The target was the type II toxin-antitoxin system HicB family antitoxin from Apilactobacillus kunkeei.

Target sequence: MTQINDKVLYPVVLENEGKDVFVKIPDIEGGFTQGKDVFDAIEMAKDAIGNLLEDIKPNEYPKPSDLDDIDVDDNQKIVYVDVDMGEFRRKHPRTVRRNVTIPEYLNVMAKNKKVNVSKVLSDALEEKLIK

Starting minibinder sequence: GKTEAQIAMEEFAEELRRRGIEVTDDDVESIVRFVRRVAEHVTTPKRIRVIGHQLALRFPPELLDEPLFMYVIAKELLEAAREDARARARQ

The predicted pose of the binder on its target:
Amino acid sequence: MTQINDKVLYPVVLENEGKDVFVKIPDIEGGFTQGKDVFDAIEMAKDAIGNLLEDIKPNEYPKPSDLDDIDVDDNQKIVYVDVDMGEFRRKHPRTVRRNVTIPEYLNVMAKNKKVNVSKVLSDALEEKLIK
Amino acid sequence: GKTEAQIAMEEFAEELRRRGIEVTDDDVESIVRFVRRVAEHVTTPKRIRVIGHQLALRFPPELLDEPLFMYVIAKELLEAAREDARARARQ
């Protein structure tokens, strides 16, 4: 396997909300999660970073902000969180095979138009379930 | 009374309980707080990804047997949070 020096470091804003710790990752679009306490929130931040960057090439990752450039309120704390994206990808396999049934007329149309059925399914599931 | 986001989450929790999945009042409150915070920042389908991620962390993987269930609930929670914000702004 090609070695990838694919480690990232992002500032993460933690806000204690009593029963939960809210997490904001300012440099990553959609970078929100939460944990039960600070320790859990940092783990959730690592997971969120991994999930959000998984499909991005390393040279296209968002640039991390300087901590001094991020405004925090009195109830917020800011820390750096690192993620080894190579390790993350190894622990979270990219694809699985799944057998599905579709109407025959759609299958014929998809073949005639050379539609990438796997990609359509993945995009639709992301729209319906996640992203 | 209850906000739209609270109502939507309670309907989701009730459905999970019918399926034998434990859902506490703390789970409901935690998710509602999270959705309200996210609604302030994300206006696109990516909100579904963020909310769906939290739902997946809170509930057991048996929900994977119904692949659209989490999406529908996350979408309803997000729309309810937007309605709550709009109602507050009109006051």

All structures and binding outcomes described here were predicted by computation, and none was measured in an experiment.

The first design combined p.Arg33Lys, p.Gln54Arg and p.Tyr71Thr, and came out behind its parent, the starting binder, in the prediction. Arg33, on binder helix 2, had formed a salt bridge with target Asp20, while Gln54, on helix 3, had hydrogen-bonded to target Thr33 and the Gln34 backbone. Tyr71, on helix 5, had no stable contact. The variant could not be placed reliably on the target, and no one swap could be blamed.

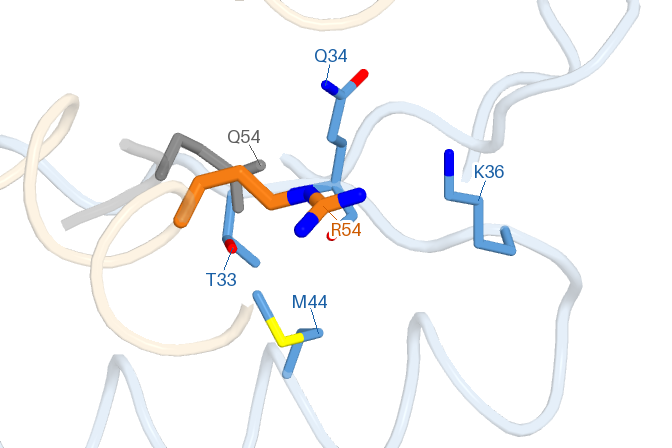
The p.Gln54Arg swap, with the old side chain in gray, the new one in orange, and target Thr33, Gln34, Lys36 and Met44 in blue. Dashes in these pictures mark polar contacts in a single prediction; the text counts only contacts that most of the models share.

With p.His41Glu, p.Gln54Ser and p.Phe59Tyr, the modelled interaction got stronger. His41, on helix 2, had rested against target Phe32; glutamate kept that contact, reached Phe22 and paired its negative charge with target Lys24. The small Ser54 hydrogen-bonded to the target's Phe32 backbone, while loop position 59 made no lasting contact in either form. The binder shifted, and its His53 exchanged a hydrogen bond to target Asp47 for packing against Leu52. The new salt bridge and smaller side chain may both have helped, but their effects were not separated. All three swaps were carried forward in the new parent.

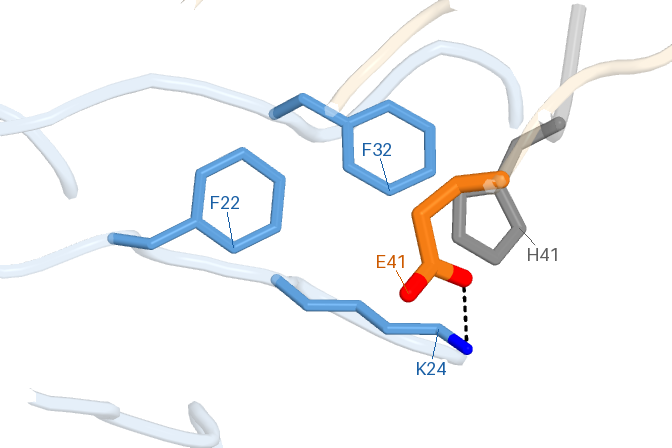
The p.His41Glu swap beside target Phe22, Lys24 and Phe32.

A design carrying p.Asp26Glu, p.Lys46Arg and p.Ser54Ile scored far below this parent. The longer Glu26 lay against target Lys19, but Arg46 lost the salt bridge that lysine had made from helix 3 to target Glu29. Isoleucine, lacking a hydroxyl, replaced serine's hydrogen bond with packing against target Phe32, which binder Val50 no longer touched. The added packing apparently did not repay these losses.

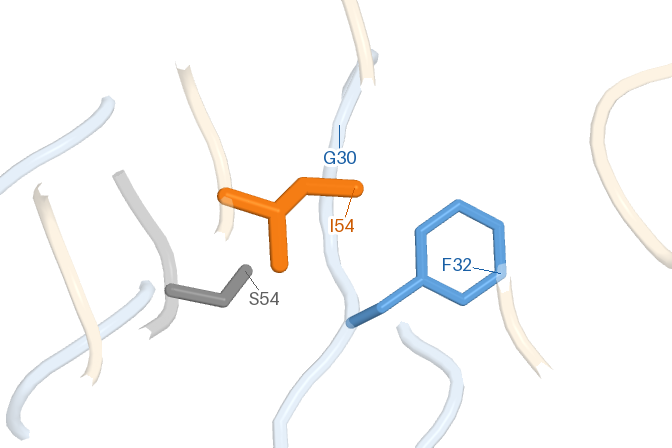
The p.Ser54Ile swap near target Gly30 and Phe32.

The combination of p.Arg37Tyr, p.Glu41Ala and p.Ser54Asn made the modelled interaction much weaker. Tyr37 and Ala41 still met the target's aromatic surface, but being neutral they gave up the salt bridges from Arg37 to target Glu15 and Glu17, and from Glu41 to target Lys24. In the shifted pose, Asn54 hydrogen-bonded to target Thr33 and Gln34, a gain probably outweighed by the missing charge pairs.

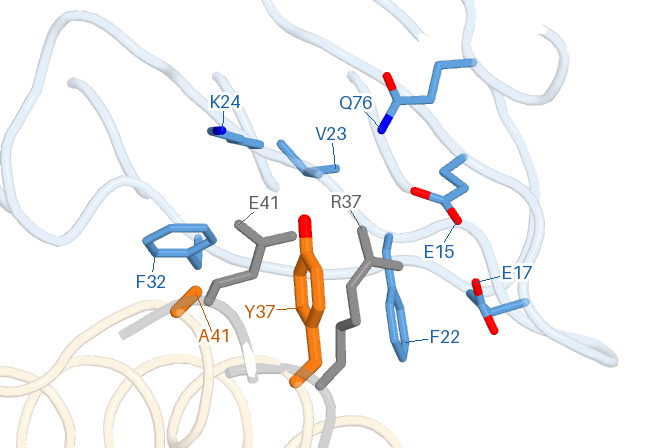
The p.Arg37Tyr and p.Glu41Ala swaps among target Glu15, Glu17, Phe22, Lys24 and Phe32.

On its own, p.Ser54Arg came out behind in the prediction. Arginine formed a salt bridge with target Asp47 and leaned on Asn51, but lost the hydrogen bond to the Phe32 backbone. The binder moved, separating its Lys46 from target Glu29 and its Val50 from target Gly30 and Phe32. The long side chain seemed to gain a partner at the expense of how helix 3 was seated.

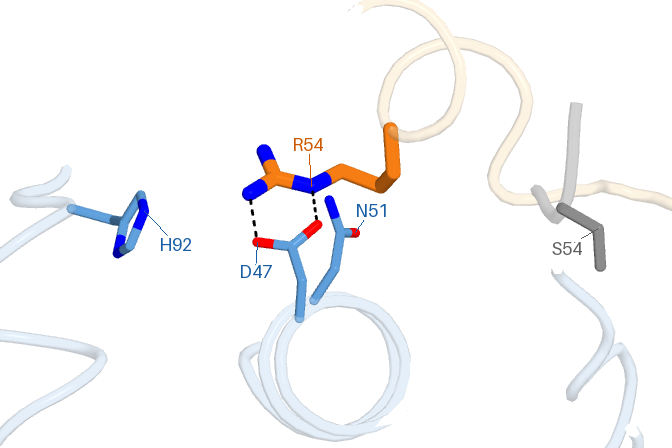
The p.Ser54Arg swap with target Asp47, Asn51 and His92, the old binder superimposed on the new pose.

Together, p.Asp27Trp, p.Leu57Ile and p.Arg58Phe scored far below the parent. Asp27 had grazed target Lys36, and tryptophan found no steady partner. On helix 3, Ile57 reached target Leu52 but relinquished leucine's contacts with Met44 and Asp47. Phe58 lay against target Gln34 and Met44 without arginine's salt bridge to Asp40. A more hydrophobic surface may have suited this partly acidic region poorly.

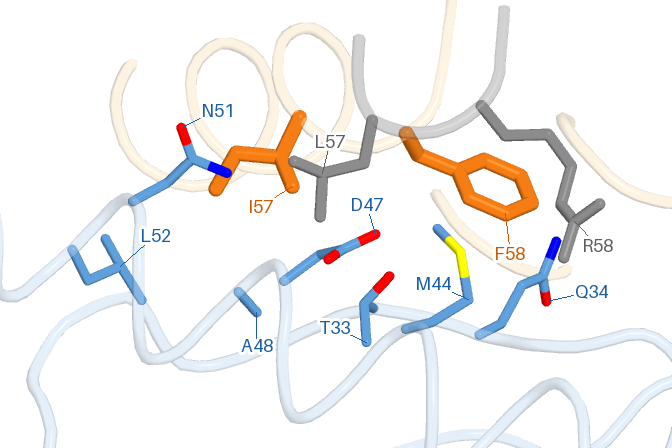
The p.Leu57Ile and p.Arg58Phe swaps facing target Gln34, Met44, Asp47, Ala48, Asn51 and Leu52.

The single swap p.Asp27Phe weakened the modelled interaction. This helix 2 position lost its glancing contact with target Lys36, and the ring gained nothing in return. Binder Asp26 also came close to the like-charged target Asp20, so the cost may have been indirect.

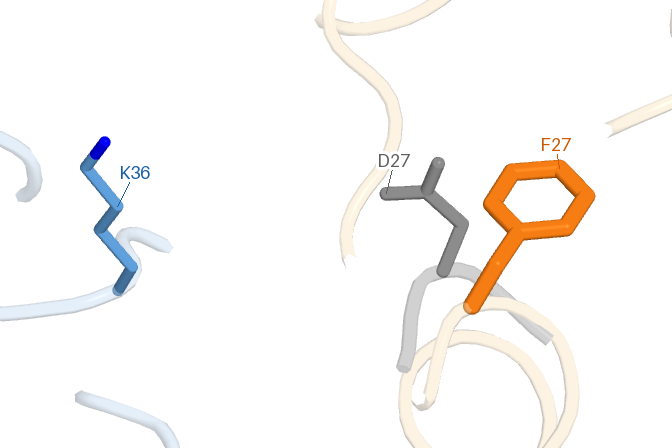
The p.Asp27Phe swap and target Lys36.

The design with p.Phe34Trp, p.Glu41Leu and p.Val50Ile fell far behind in the prediction. Trp34, on helix 2, retained phenylalanine's contacts with target Phe22, Phe32, Thr33 and Gln34, and Ile50 retained valine's with target Gly30 and Phe32. Leu41 could not form the salt bridge to target Lys24, and binder Val38 lost touch with Phe32. Crowding by the larger side chains may have added to the loss of charge.

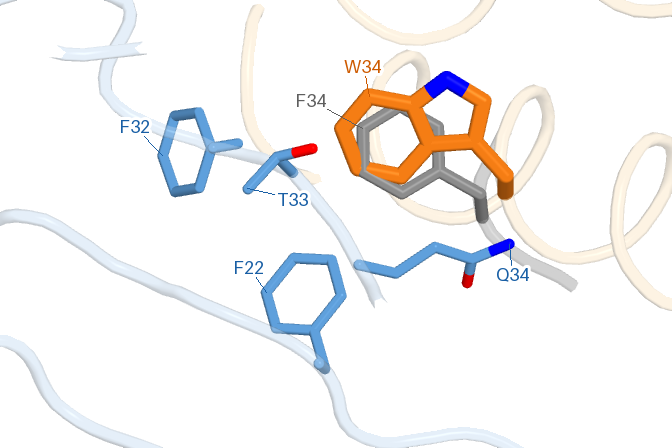
The p.Phe34Trp swap against target Phe22, Phe32, Thr33 and Gln34.

Introducing p.Arg33Lys, p.Phe34Ile and p.Arg58Lys left the modelled interaction much weaker, with no dependable pose. In the parent, the arginines had paired with target Asp20 and Asp40, and Phe34 had covered the target's strands. The swaps preserved charge and hydrophobic character, which suggested that shape or hydrogen-bonding geometry also mattered at one or more of these sites.

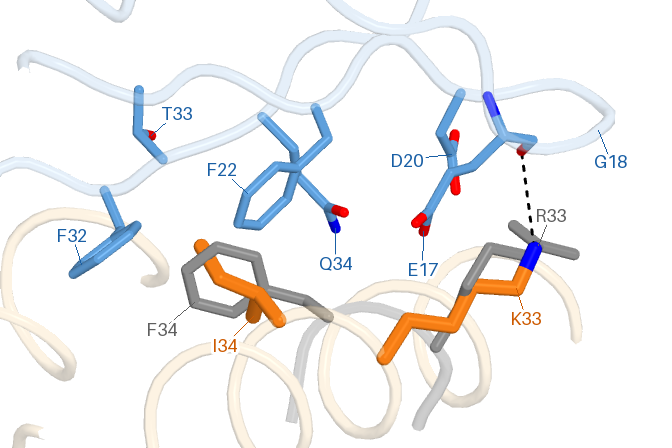
The p.Phe34Ile and p.Arg33Lys swaps with target Glu17, Asp20, Phe22 and Phe32.

The p.Asp26Asn design scored below the parent. Acid and amide alike only brushed target Lys19 from helix 2. Removing a negative charge near that lysine may have cost some attraction, and packing thinned elsewhere, including between binder His53 and target Leu52, but the contacts offered no firm explanation.

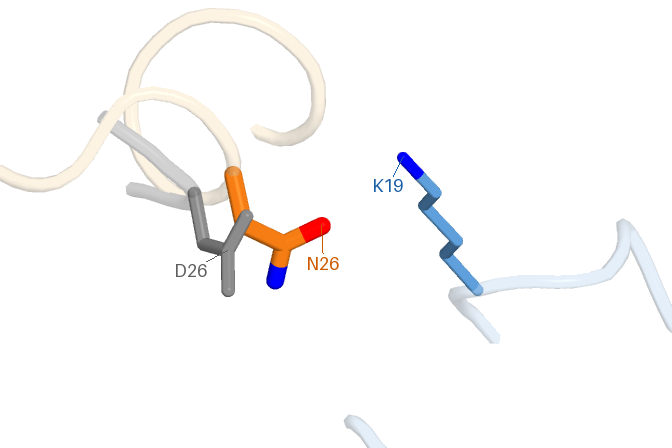
The p.Asp26Asn swap beside target Lys19.

After p.Phe34Thr alone, the modelled interaction got much weaker. No reliable arrangement of the complex emerged. The short, polar threonine presumably could not cover target Phe22 and Phe32 as the aromatic ring had done.

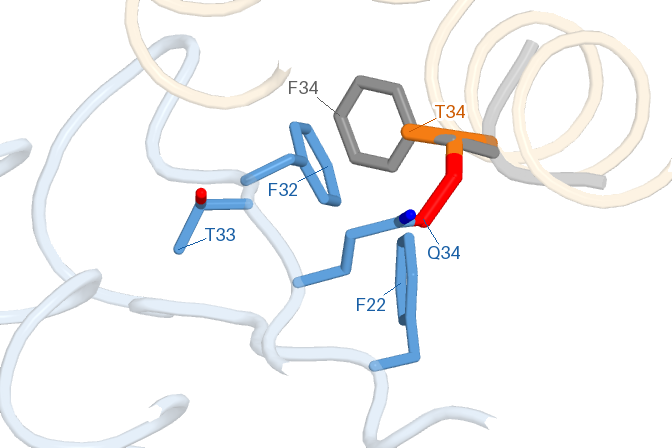
The p.Phe34Thr swap with target Phe22, Phe32, Thr33 and Gln34.

At the same position, p.Phe34Ala also scored far below the parent and left the binder's placement uncertain. Alanine removed the ring without adding a polar group, pointing to lost packing surface as the problem it shared with threonine.

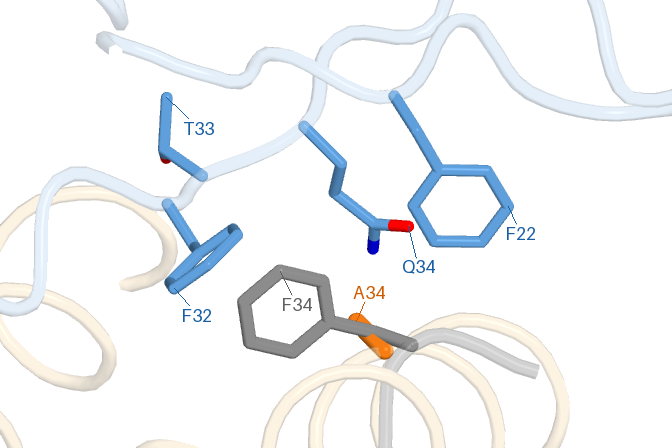
The p.Phe34Ala swap opposite target Phe22, Phe32, Thr33 and Gln34.

The p.Arg37Met design came out far behind in the prediction, without a trustworthy pose. Methionine offered a long, flexible chain, but no positive charge for target Glu15 and Glu17. Those salt bridges therefore seemed central to the role of Arg37, beyond its packing against target Phe22.

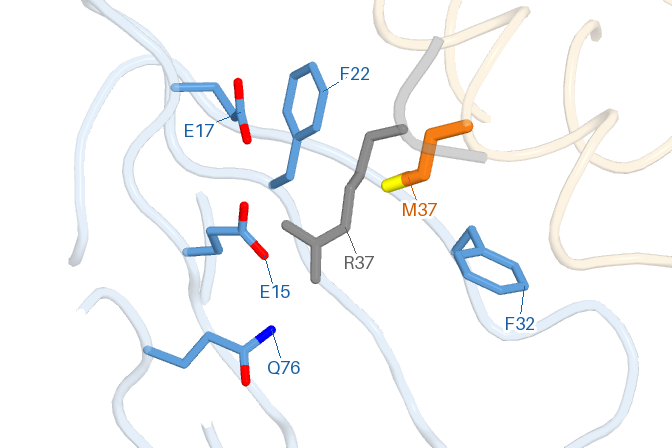
The p.Arg37Met swap near target Glu15, Glu17, Phe22, Phe32 and Gln76.

Combining p.Phe34Tyr, p.Glu41Leu and p.Leu57Glu greatly weakened the modelled interaction. Tyr34 hydrogen-bonded to the backbone of target Phe32 instead of packing against that residue, and Leu41 again forfeited the Lys24 salt bridge. Glu57 kept contact with target Met44 but lost Ala48 and Asn51, and brought a negative charge close to Asp47. Any of these could have contributed.

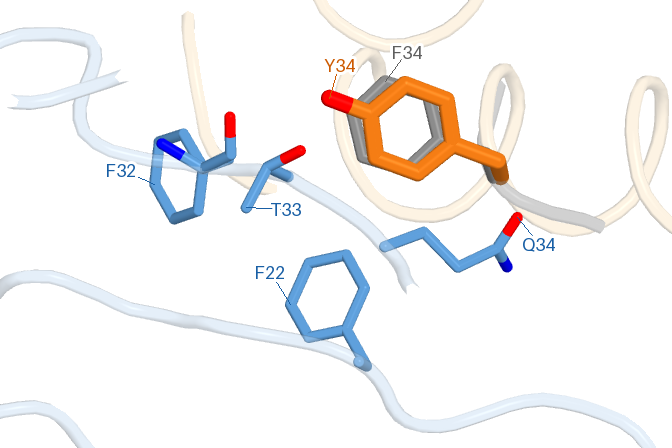
The p.Phe34Tyr swap among target Phe22, Phe32, Thr33 and Gln34.

The charge reversal p.Glu41Lys scored below the parent. Lysine still lay against target Phe32, but lost the Phe22 contact and could not pair with the positive Lys24. This supported the inference that an acid suited binder position 41.

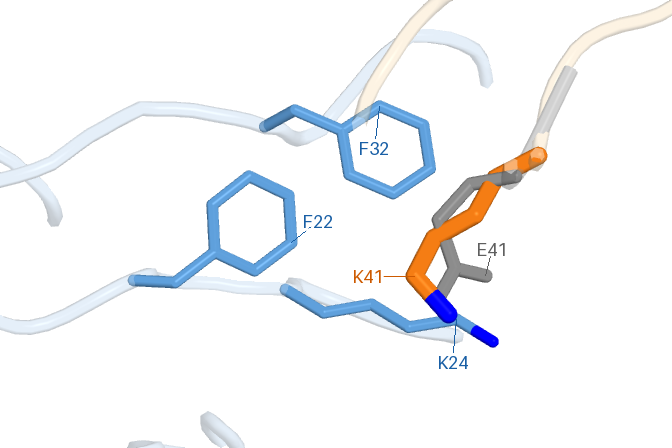
The p.Glu41Lys swap with target Phe22, Lys24 and Phe32.

The prediction put p.Phe34Asn far behind the parent. The binder had no well-defined position on the target, and a small amide appeared no more able than threonine or alanine to replace the ring's broad nonpolar contact.

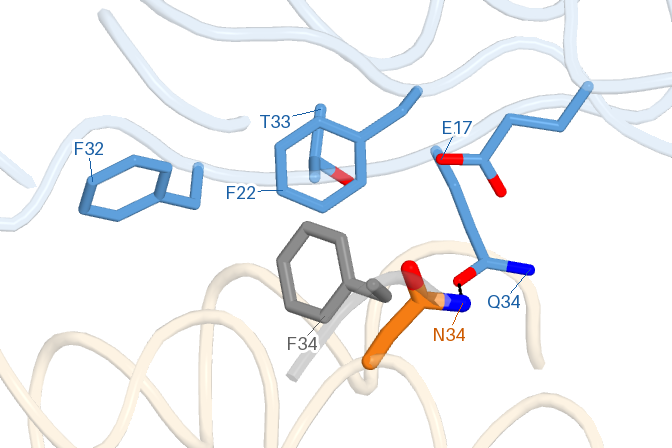
The p.Phe34Asn swap near target Glu17, Phe22, Phe32, Thr33 and Gln34.

A design bearing p.Arg37Met, p.Val38Gly and p.Leu57Phe scored far below the parent and could not be positioned with confidence. Met37 had already been damaging alone, so the effects of the other swaps remained unclear. Glycine removed a side chain that had touched target Phe32 and might have loosened helix 2, while phenylalanine added bulk where Leu57 had met a target helix.

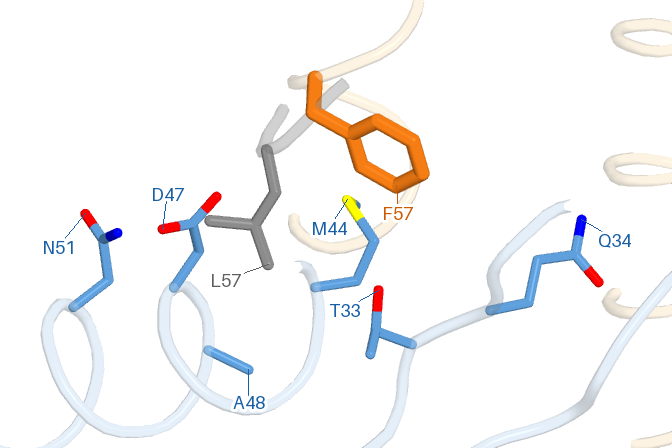
The p.Leu57Phe swap with target Met44, Asp47, Ala48 and Asn51, the variant superimposed on the parent's pose.

With p.Glu76Arg, the modelled interaction became much stronger. Position 76, on binder helix 5, had no steady target contact before or after the swap. The pose nevertheless changed: binder Arg33 gained a salt bridge to target Glu17, and binder Lys46 packed against target Leu52 and hydrogen-bonded to its backbone. Some contacts disappeared, including that of binder Glu41 with target Phe22. The charge reversal might have acted through the binder's own fold or through longer-range attraction to an acidic site, but the contacts did not establish the cause. The swap was kept.

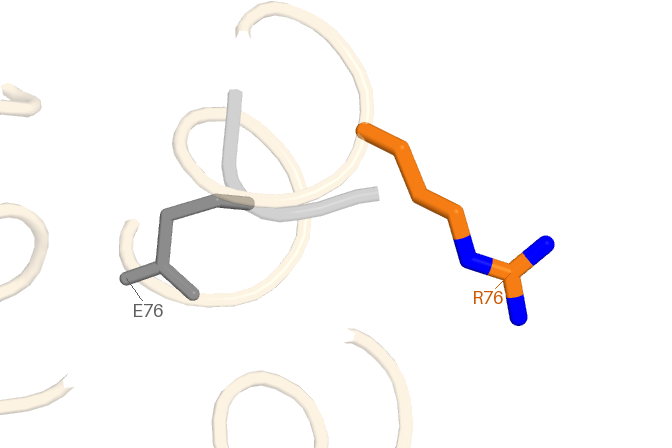
The p.Glu76Arg swap, with the old binder superimposed on the new pose and no target residue near enough to be drawn.

This design was the best overall. It carried p.His41Glu, p.Gln54Ser, p.Phe59Tyr and p.Glu76Arg, came out far ahead of the starting binder in the prediction, and had a confidently modelled interface.

Final sequence: GKTEAQIAMEEFAEELRRRGIEVTDDDVESIVRFVRRVAEEVTTPKRIRVIGHSLALRYPPELLDEPLFMYVIAKRLLEAAREDARARARQ

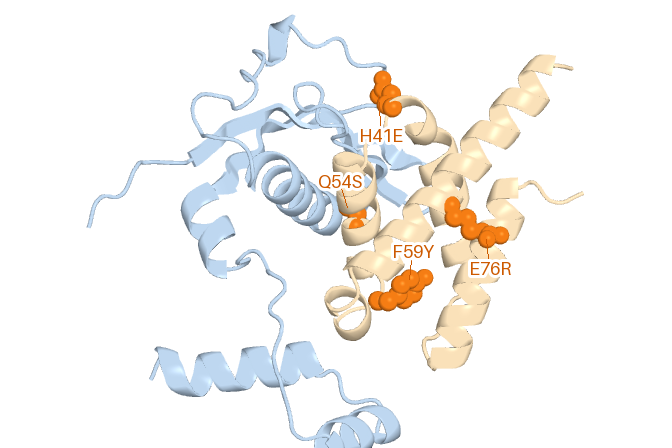
The whole final complex, with the target in pale blue, the binder in pale orange and the side chains that differ from the start as orange spheres.

Taken together, the predictions favored an aromatic contact bordered by complementary charges. On binder helix 2, the clearest preferences were phenylalanine at 34, over target Phe22 and Phe32, and arginine at 37, facing target Glu15 and Glu17. Arg33 added salt bridges to target Glu17 and Asp20, and aspartates at 26 and 27 fared better than their single replacements. Glutamate was preferred to lysine at 41, although its salt bridge to target Lys24 was absent from the final model.

On helix 3, the favored design had a small polar residue at 54, leucine at 57 against target Met44, arginine at 58 hydrogen-bonded to target Gln34, and basic residues at 46 and 47 facing target Asp55 and Glu29, respectively; of these positions, only 54 was varied alone. Away from the interface, arginine was strongly preferred to glutamate at 76. The predictions argued against shrinking Phe34, neutralizing Arg37, or placing arginine at 54 or an aromatic ring at 27, and, less certainly, against an acid at 57 beside target Asp47.